Side-chain edits to a minibinder against a bacterial transposase

This site on a transposase from the Terrabacteria group asked a binder to deal with several kinds of chemistry at once: a patch rich in arginine and lysine, a strand edge lined with hydrophobic side chains, and the start of a helix. The starting design was a 65-residue minibinder. All structures and binding effects here were computed, and however plausible, none was measured.

Target sequence: MLNDADASGFKKVYLAMGFTDLRRGIDGLATIVRFQFKLDPYDKNTLFLFCGRRCDRIKALLWEGDGFLLMYKRLDNGAFRWPRSADEAMAITDDQYRMLMQGLEIVARHPISELKETPRIM

Starting binder sequence: DEEDLEELDELADGYETRHAWTKKRGYMIYIYLPGGKRIDVVDKKTESEAVRIALKELKEYLARQ

This is the structural model for those sequences.
């Protein structure tokens, strides 16, 4: 699910800004979504991404309509270039998700995939 | 508990794992092992119980390798 798949299958992808204590499982991470980010962890097909302090691992929380799925990814080598803002969730585009999973920096105000014109002329 | 989950995550590094919960089935943890084998922890009432059992079973598996 987190491997080669892009984010096109999800309604939204949120990235938890800064670092999260990954000792939290489904219950703890859902609590962060609800009470810290003030978002709905039961929003179907919305993926929430959390990065650990070492930047070499992430957890992803998903509500599939009938249950939660919690996914875990650790890099063999390298680190995620994770945005570091306090206590917020940031919606990211399919392109930002792909870049993040490739270890690239994703902080952009208007990524090309959010423009209303065709990408070829951008 | 948080310490058990951290230990499970560290020990399960290198294996695909899935943690899940449904209202009907409760907490589940699957750890995918070489040779098509899988550790299944299913139908647990709490996340802590599922994690503790998964950790125990993974330790037993690794001791036999």
């Amino acid at each position: 699910m987190l491997n080669d798949a892009d984010a096109s299958g999800f309604k939204k992808v949120y990235l938890a800004m800064g670092f999260t204590d990954l000792r939290r499982g489904i219950d703890g991470l859902a609590t962060i979504v609800r009470f810290q980010f003030k978002l709905d962890p039961y929003d179907k097909n919305t993926l929430f991404l959390f990065c650990g302090r070492r930047c070499d691992r992430i957890k992803a929380l998903l509500w599939e309509g009938d249950g939660f799925l919690l996914m875990y990814k650790r890099l063999d080598n390298g680190a995620f270039r994770w945005p570091r803002s306090a206590d917020e969730a940031m919606a990211i585009t399919d392109d930002q998700y792909r870049m993040l999973m490739q270890g690239l920096e994703i902080v952009a105000r208007h990524p090309i995939s959010e423009l209303k014109e065709t990408p070829r002329i951008m | 508990d948080e310490e058990d989950l951290e230990e499970l995550d560290e020990l399960a590094d290198g294996y695909e794992t899935r943690h899940a919960w449904t209202k009907k089935r409760g907490y589940m943890i699957y750890i995918y092992l070489p040779g098509g084998k899988r550790i299944d922890v299913v139908d647990k009432k709490t996340e802590s119980e599922a994690v503790r059992i998964a950790l125990k079973e993974l330790k037993e598996y690794l001791a036999r390798q």

The binder laid its first helix across the basic patch and paired its first strand with the target's strand edge. Each variant was made from the baseline, the best design up to that point, and all edits refer to binder positions.

The first variant was Asp13Ala/Ala20Lys. Asp13 had formed a salt bridge with target Arg74, while Ala20 only grazed target Ile26 and Phe68. Predicted target engagement improved, and this became the baseline. Ala13 still lay against Arg74, and Lys20 reached target Leu69. The longer side chain may have added useful packing, though neither edit was tested alone.

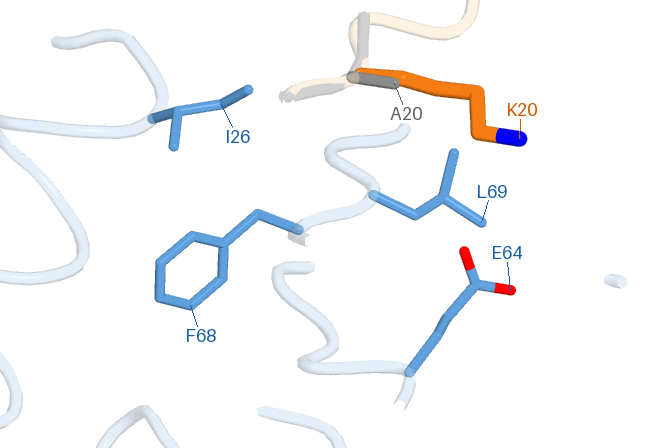
Ala20Lys, with the old side chain gray, the new one orange, and target Ile26, Glu64, Phe68 and Leu69 blue. Each close-up shows one of several predicted models, with close polar atoms joined by dashes; the text counts only contacts that most of the models share.

Glu2Phe replaced a first-helix residue resting on target Arg23. Computed binding after the edit was about unchanged, and the baseline stayed. Phe2 also rested on Arg23, suggesting that this contact did not require an acid.

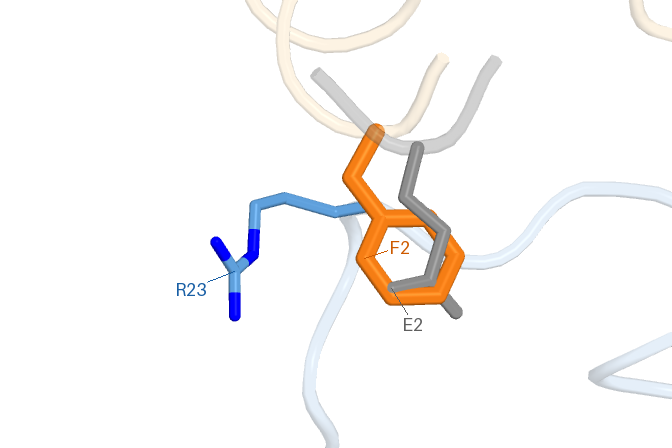
Glu2Phe beside target Arg23.

Asp9Glu/Thr17Met/Trp21Tyr spanned the first helix and strand. Asp9 had paired with target Lys59 and touched Tyr72, Thr17 had brushed target Leu70 and Tyr72, and Trp21 had leaned on target Trp63. The set seemed to hurt predicted binding and was dropped. Glu9 kept its partners, but Met17 made no lasting contact and Tyr21 packed against target Phe68 instead. Binder Leu5 also left target Arg23 and Arg24, so poorer packing was a possible cause.

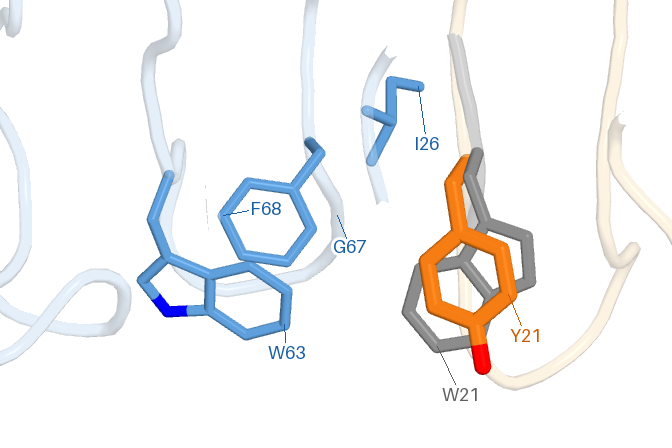
Trp21Tyr among target Ile26, Trp63, Gly67 and Phe68.

In Glu6His/Ala13Leu/Glu47Met, the first two positions had touched target Arg23 and Arg74, respectively. Glu47, on the second helix, had sat against target Gly25 and Ile26, hydrogen bonding to the Ile26 backbone. The prediction was a worse binder, which was not kept. His6 and Leu13 held their contacts, whereas Met47 lost Gly25 and the hydrogen bond, perhaps explaining the decline.

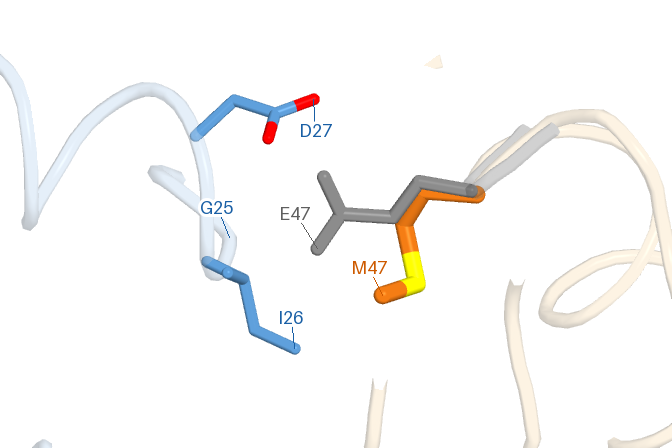
Glu47Met near target Gly25, Ile26 and Asp27.

Tyr15Trp/Arg18Val/Glu47Met combined that methionine with edits to Tyr15, a loop residue without stable target contact, and Arg18, which had lain on target Leu69. In terms of modelled binding, this was a large step backward and was discarded. Trp15 stayed unengaged, Val18 touched target Met1 instead, and Met47 scarcely reached Ile26. Losses on both strand and helix may have added up.

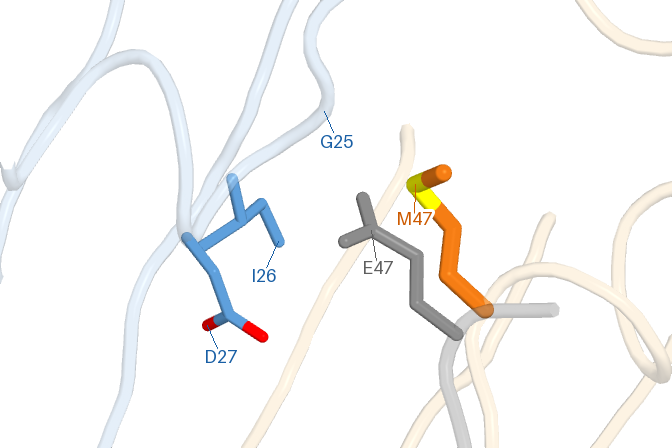
Glu47Met with target Gly25, Ile26 and Asp27.

Glu10Lys/Tyr15Phe/Glu47Arg edited the same loop and reversed two charges, those of Glu10, which had paired with target Arg57, and Glu47, bonded to the target backbone. Predicted engagement fell far below the baseline, which stayed. The binder could not be placed reliably, leaving no contacts to interpret, although added positive charge plausibly suited this basic surface poorly.

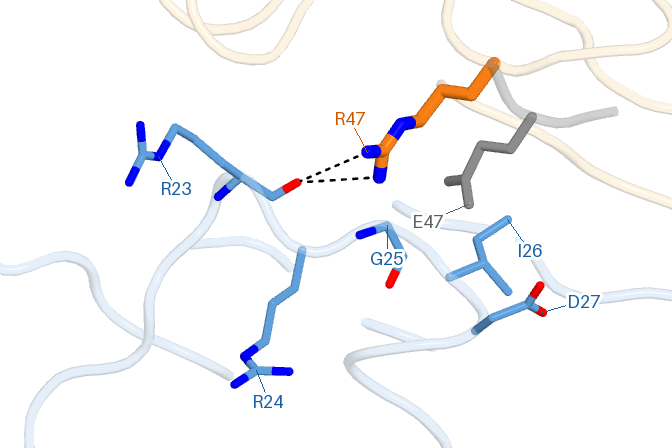
Glu47Arg with the target stretch from Arg23 to Asp27.

Leu5Met changed a first-helix residue packed against target Arg23 and Arg24. Predicted binding improved after the edit, and Met5 joined the baseline. It retained only the Arg23 contact. A flexible, unbranched chain may have fitted better there, but the contacts alone did not explain the gain.

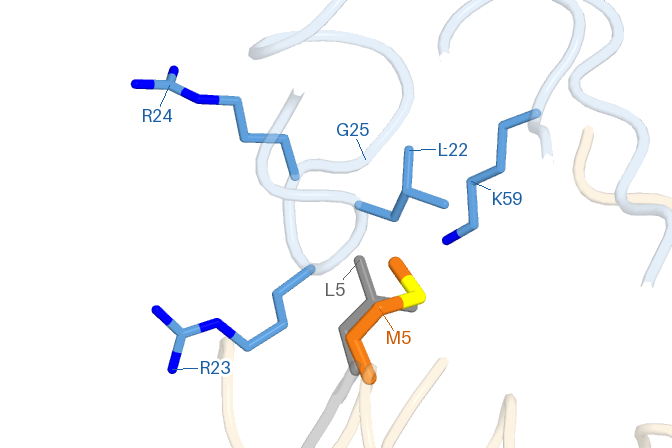
Leu5Met among target Leu22, Arg23, Arg24, Gly25 and Lys59.

Glu47Arg was then made alone. The glutamate had bonded to the backbone of target Ile26 while sitting close to the like charge of target Asp27. The edit appeared to hurt predicted binding badly and was rejected. Arg47 gained a salt bridge with Asp27 but lost the backbone bond, and binder Tyr27 lost its hydrogen bond to Asp27. Free backbone amides at the start of a helix welcome a carboxylate, which probably mattered more than the new charge pair.

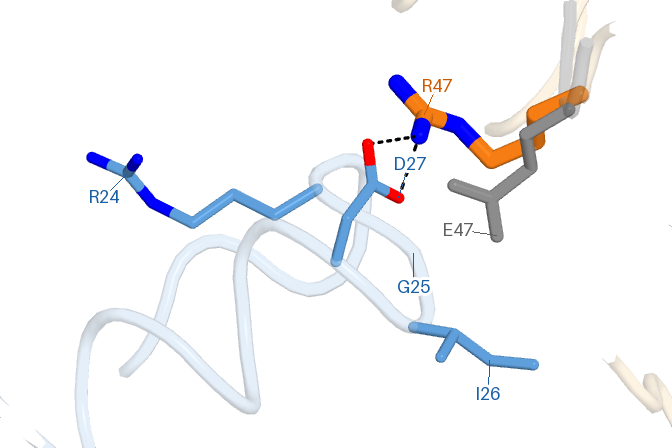
Glu47Arg beside target Arg24, Gly25, Ile26 and Asp27.

Asp9His/Ala13Trp/Lys20Thr altered residues that had been salt-bridged to target Lys59, packed against target Arg74 and salt-bridged to target Glu64, respectively. The result was a much worse predicted binder, and it was set aside. His9 hydrogen bonded to Lys59, Trp13 touched target Arg74 and Asp76, and Thr20 kept only target Leu69. The lost charge pairs were a likely cost, possibly along with the bulk of tryptophan.

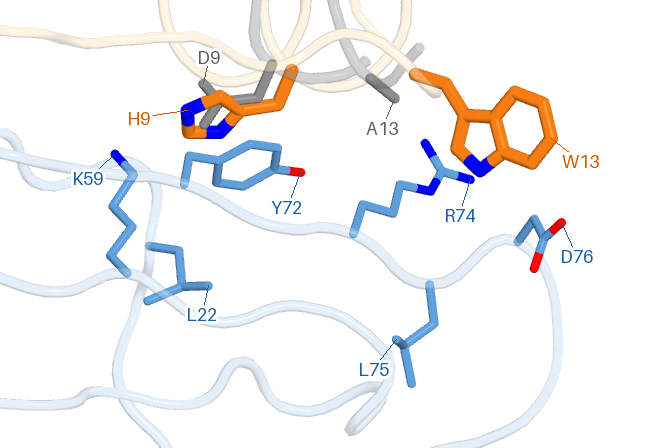
Asp9His and Ala13Trp near target Lys59, Tyr72, Arg74 and Asp76.

In Glu2Phe/His19Gln, Glu2 had paired with target Arg23 near target Asp21, and His19 had packed against target Leu70 with a backbone hydrogen bond. For predicted binding this was neither gain nor loss, so the baseline held. Phe2 lay on target Arg23 and Arg24, and Gln19 preserved the Leu70 contacts, consistent with strand pairing that relied on the main chain.

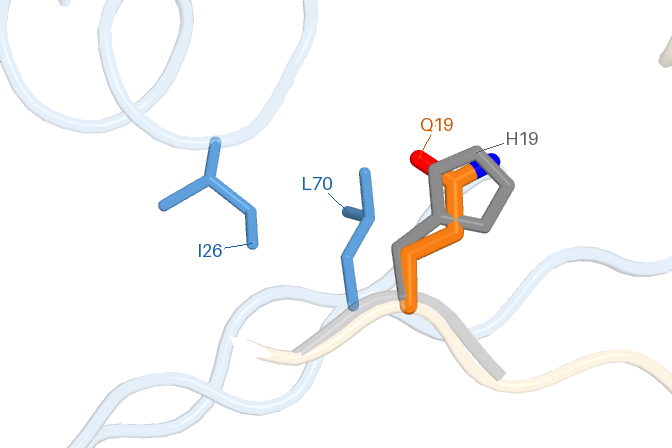
His19Gln beside target Ile26 and Leu70.

Glu2Phe/Thr17Ser/Leu58Ile again removed the acid beside target Arg23. Thr17 had lightly touched target Leu70, Met71 and Tyr72, and Leu58, on the second helix, had no persistent target contact. Computed engagement improved, and all three edits were carried forward. Phe2 rested on Arg23, while Ser17 and Ile58 behaved like their predecessors. With Glu2Phe neutral earlier, the contacts left the gain unexplained.

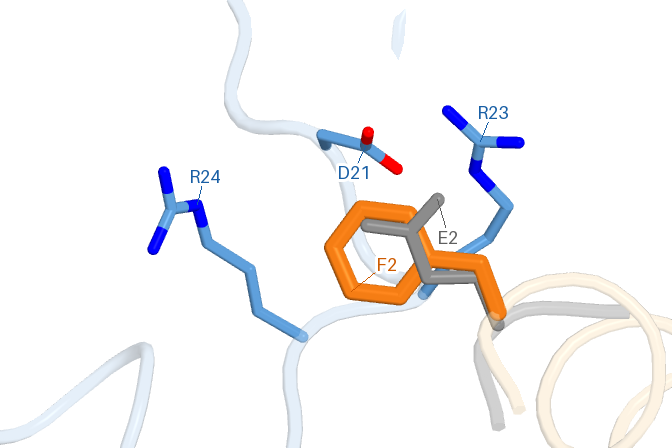
Glu2Phe with target Asp21, Arg23 and Arg24.

Glu47Phe put an aromatic ring in place of the carboxylate bonded to target Ile26. Modelled binding afterward was sharply reduced, and the edit was dropped. Phe47 still touched target Gly25 but could not accept the backbone hydrogen bond. Relief of the repulsion from target Asp27 apparently did not compensate.

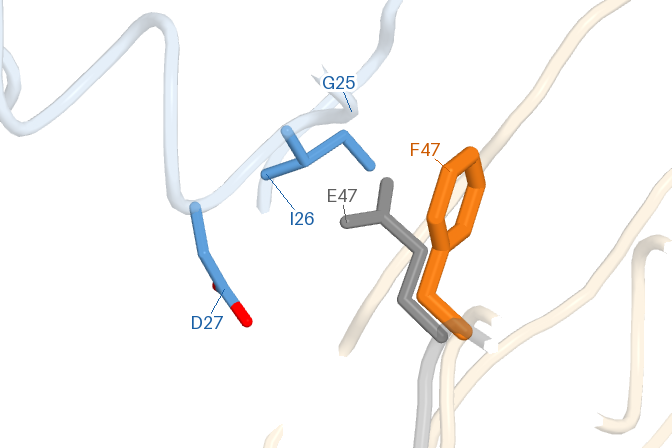
Glu47Phe near target Gly25, Ile26 and Asp27.

Lys23Ser shortened a binder loop residue that had only skimmed target Asp66. It seemed neutral for predicted binding and was not adopted. Ser23 skimmed Asp66 too, suggesting a peripheral position.

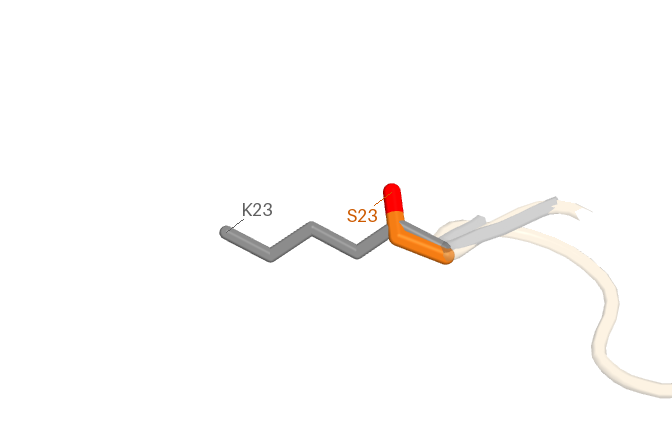
Lys23Ser, with no target residue close enough to draw.

In Ala13Leu/Tyr27Lys/Glu47Arg, Ala13 had touched target Arg74, second-strand Tyr27 had hydrogen bonded to target Asp27, and Glu47 had held the target backbone next to it. The prediction was a far worse binder, leaving the baseline in place. No dependable bound arrangement emerged. Glu47Arg, damaging alone, could have been enough to explain this.

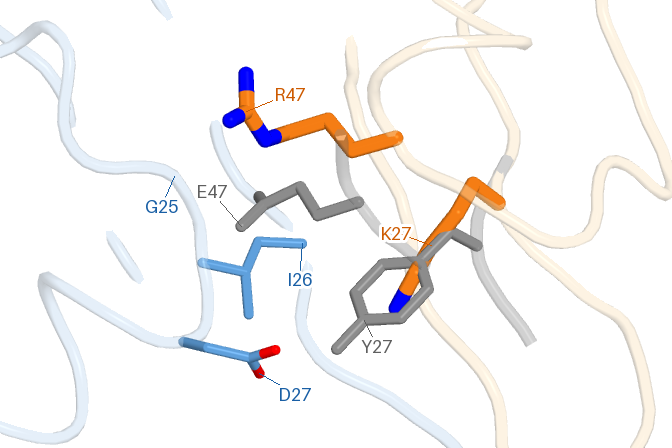
Glu47Arg and Tyr27Lys with target Gly25, Ile26 and Asp27.

Glu6Lys/Tyr27Asn changed residues that had contacted target Arg23 and Asp27, respectively. In terms of expected binding it was a step backward and was not retained. Lys6 stayed on Arg23, but Asn27 no longer held the target. That loss, or placing lysine beside arginine, may have outweighed a new salt bridge from binder Glu3 to Arg23.

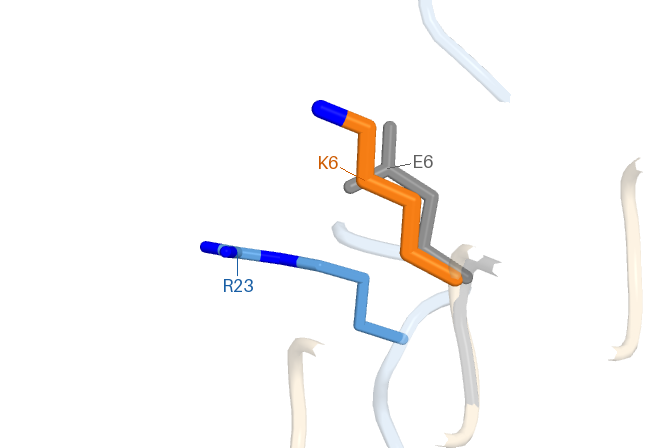
Glu6Lys beside target Arg23.

Phe2Ile/Glu6Leu/Glu10Asp edited the first helix, where Phe2 and Glu6 had lain on target Arg23 and Glu10 had bridged target Arg54, Arg57 and Arg74. Predicted engagement was reduced, and the baseline stayed. Ile2 and Leu6 kept Arg23, while the shorter Asp10 missed Arg54. Less negative charge near Arg23 may have contributed, though the edits were not separated.

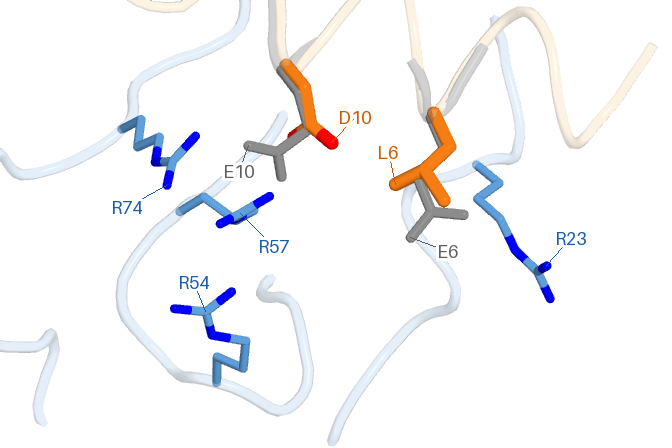
Glu10Asp and Glu6Leu facing target Arg23, Arg54, Arg57 and Arg74.

Glu10Asn/Lys20Arg changed the same arginine-bound glutamate and the lysine contacting target Glu64 and Leu69. Computed binding after these edits was essentially level, and neither was kept. Arg20 reproduced the lysine's contacts, and Asn10 only hydrogen bonded to target Arg57. Either the salt bridges of Glu10 were dispensable or Arg20 offset their loss.

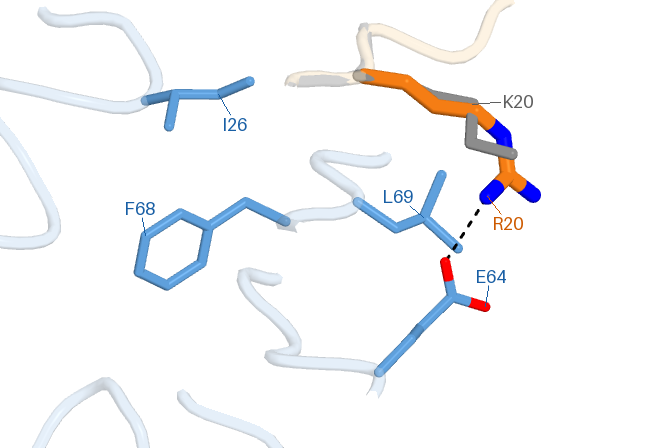
Lys20Arg among target Ile26, Glu64, Phe68 and Leu69.

Phe2Asn/Asp9Asn/Glu10Asp replaced the ring on target Arg23, the acid on target Lys59 and the arginine-bound glutamate. The set appeared neutral for predicted binding, and the baseline held. Asn2 kept Arg23, and Asp10 bridged target Arg54 and Arg57. Asn9 hydrogen bonded to target Lys59, Leu22 and Tyr72, and binder Ser17 gained a backbone bond to Tyr72. These bonds may have made up for the lost charge pairing.

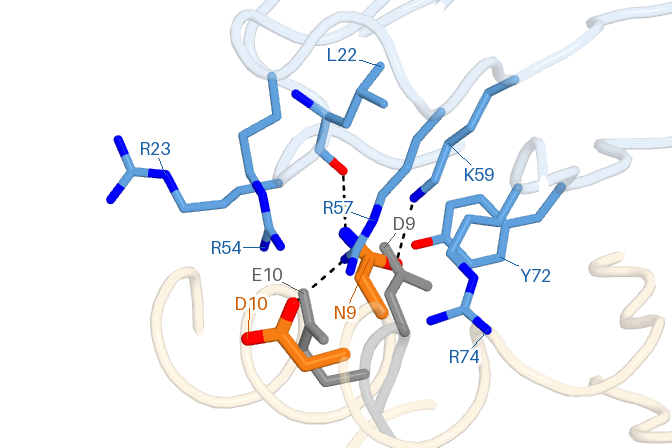
Asp9Asn and Glu10Asp near target Leu22, Arg54, Arg57, Lys59, Tyr72 and Arg74.

In Met5Lys/His19Phe, Met5 had rested on target Arg23 and His19 had paired with target Leu70. The predicted binder was much worse and was discarded. Phe19 preserved the Leu70 contacts, while Lys5 stayed on Arg23 but brought its charge close to target Lys59. Repulsion was the likelier cause, although a cost from Phe19 could not be excluded.

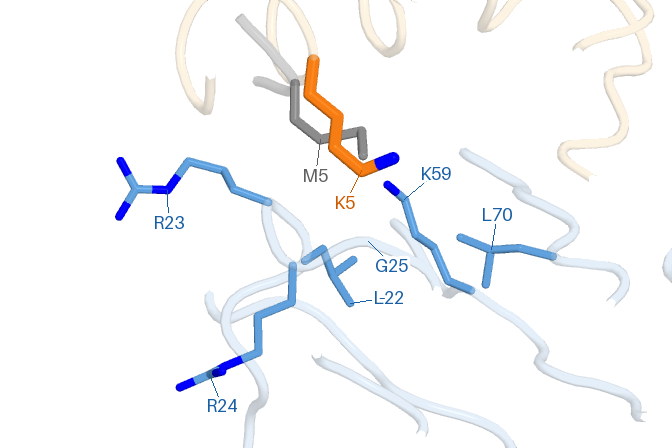
Met5Lys among target Leu22, Arg23, Arg24, Lys59 and Leu70.

The best design overall carried Glu2Phe/Leu5Met/Asp13Ala/Thr17Ser/Ala20Lys/Leu58Ile. It was predicted to bind far better than the start, with a confidently modelled interface.

Final binder sequence: DFEDMEELDELAAGYESRHKWTKKRGYMIYIYLPGGKRIDVVDKKTESEAVRIALKEIKEYLARQ

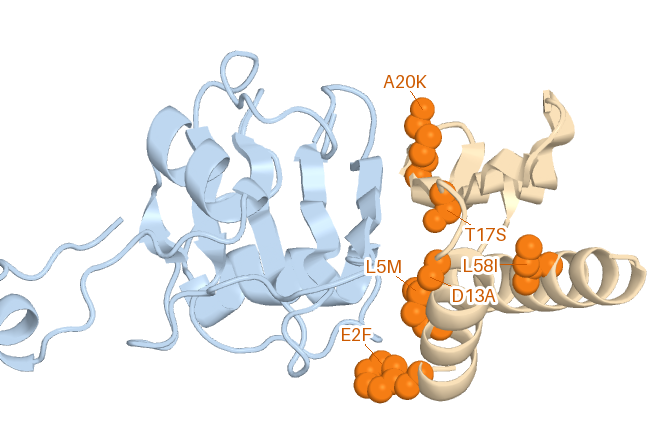
The final complex, with the target pale blue, the binder pale orange and the side chains that differ from the start as orange spheres.

The predictions most clearly favored glutamate at binder position 47, accepting a hydrogen bond from the backbone of target Ile26, with binder Tyr27 holding target Asp27 alongside. On the first helix they favored methionine at position 5 against target Arg23. Evidence from combined edits also pointed to glutamate at 6, aspartate or asparagine at 9 facing target Lys59, an acid or amide at 10 facing the target arginines, and a small residue at 13. On the strand they favored backbone pairing of binder His19 and Trp21 with target Leu70 and Phe68, and a long basic side chain at 20 reaching target Glu64 and Leu69. Binder positions 2 and 23 were tolerant. The changes to avoid were replacing Glu47, even to gain a salt bridge, and, less certainly, putting lysine at 5, 6 or 10, adding bulk at 13 or removing Tyr27.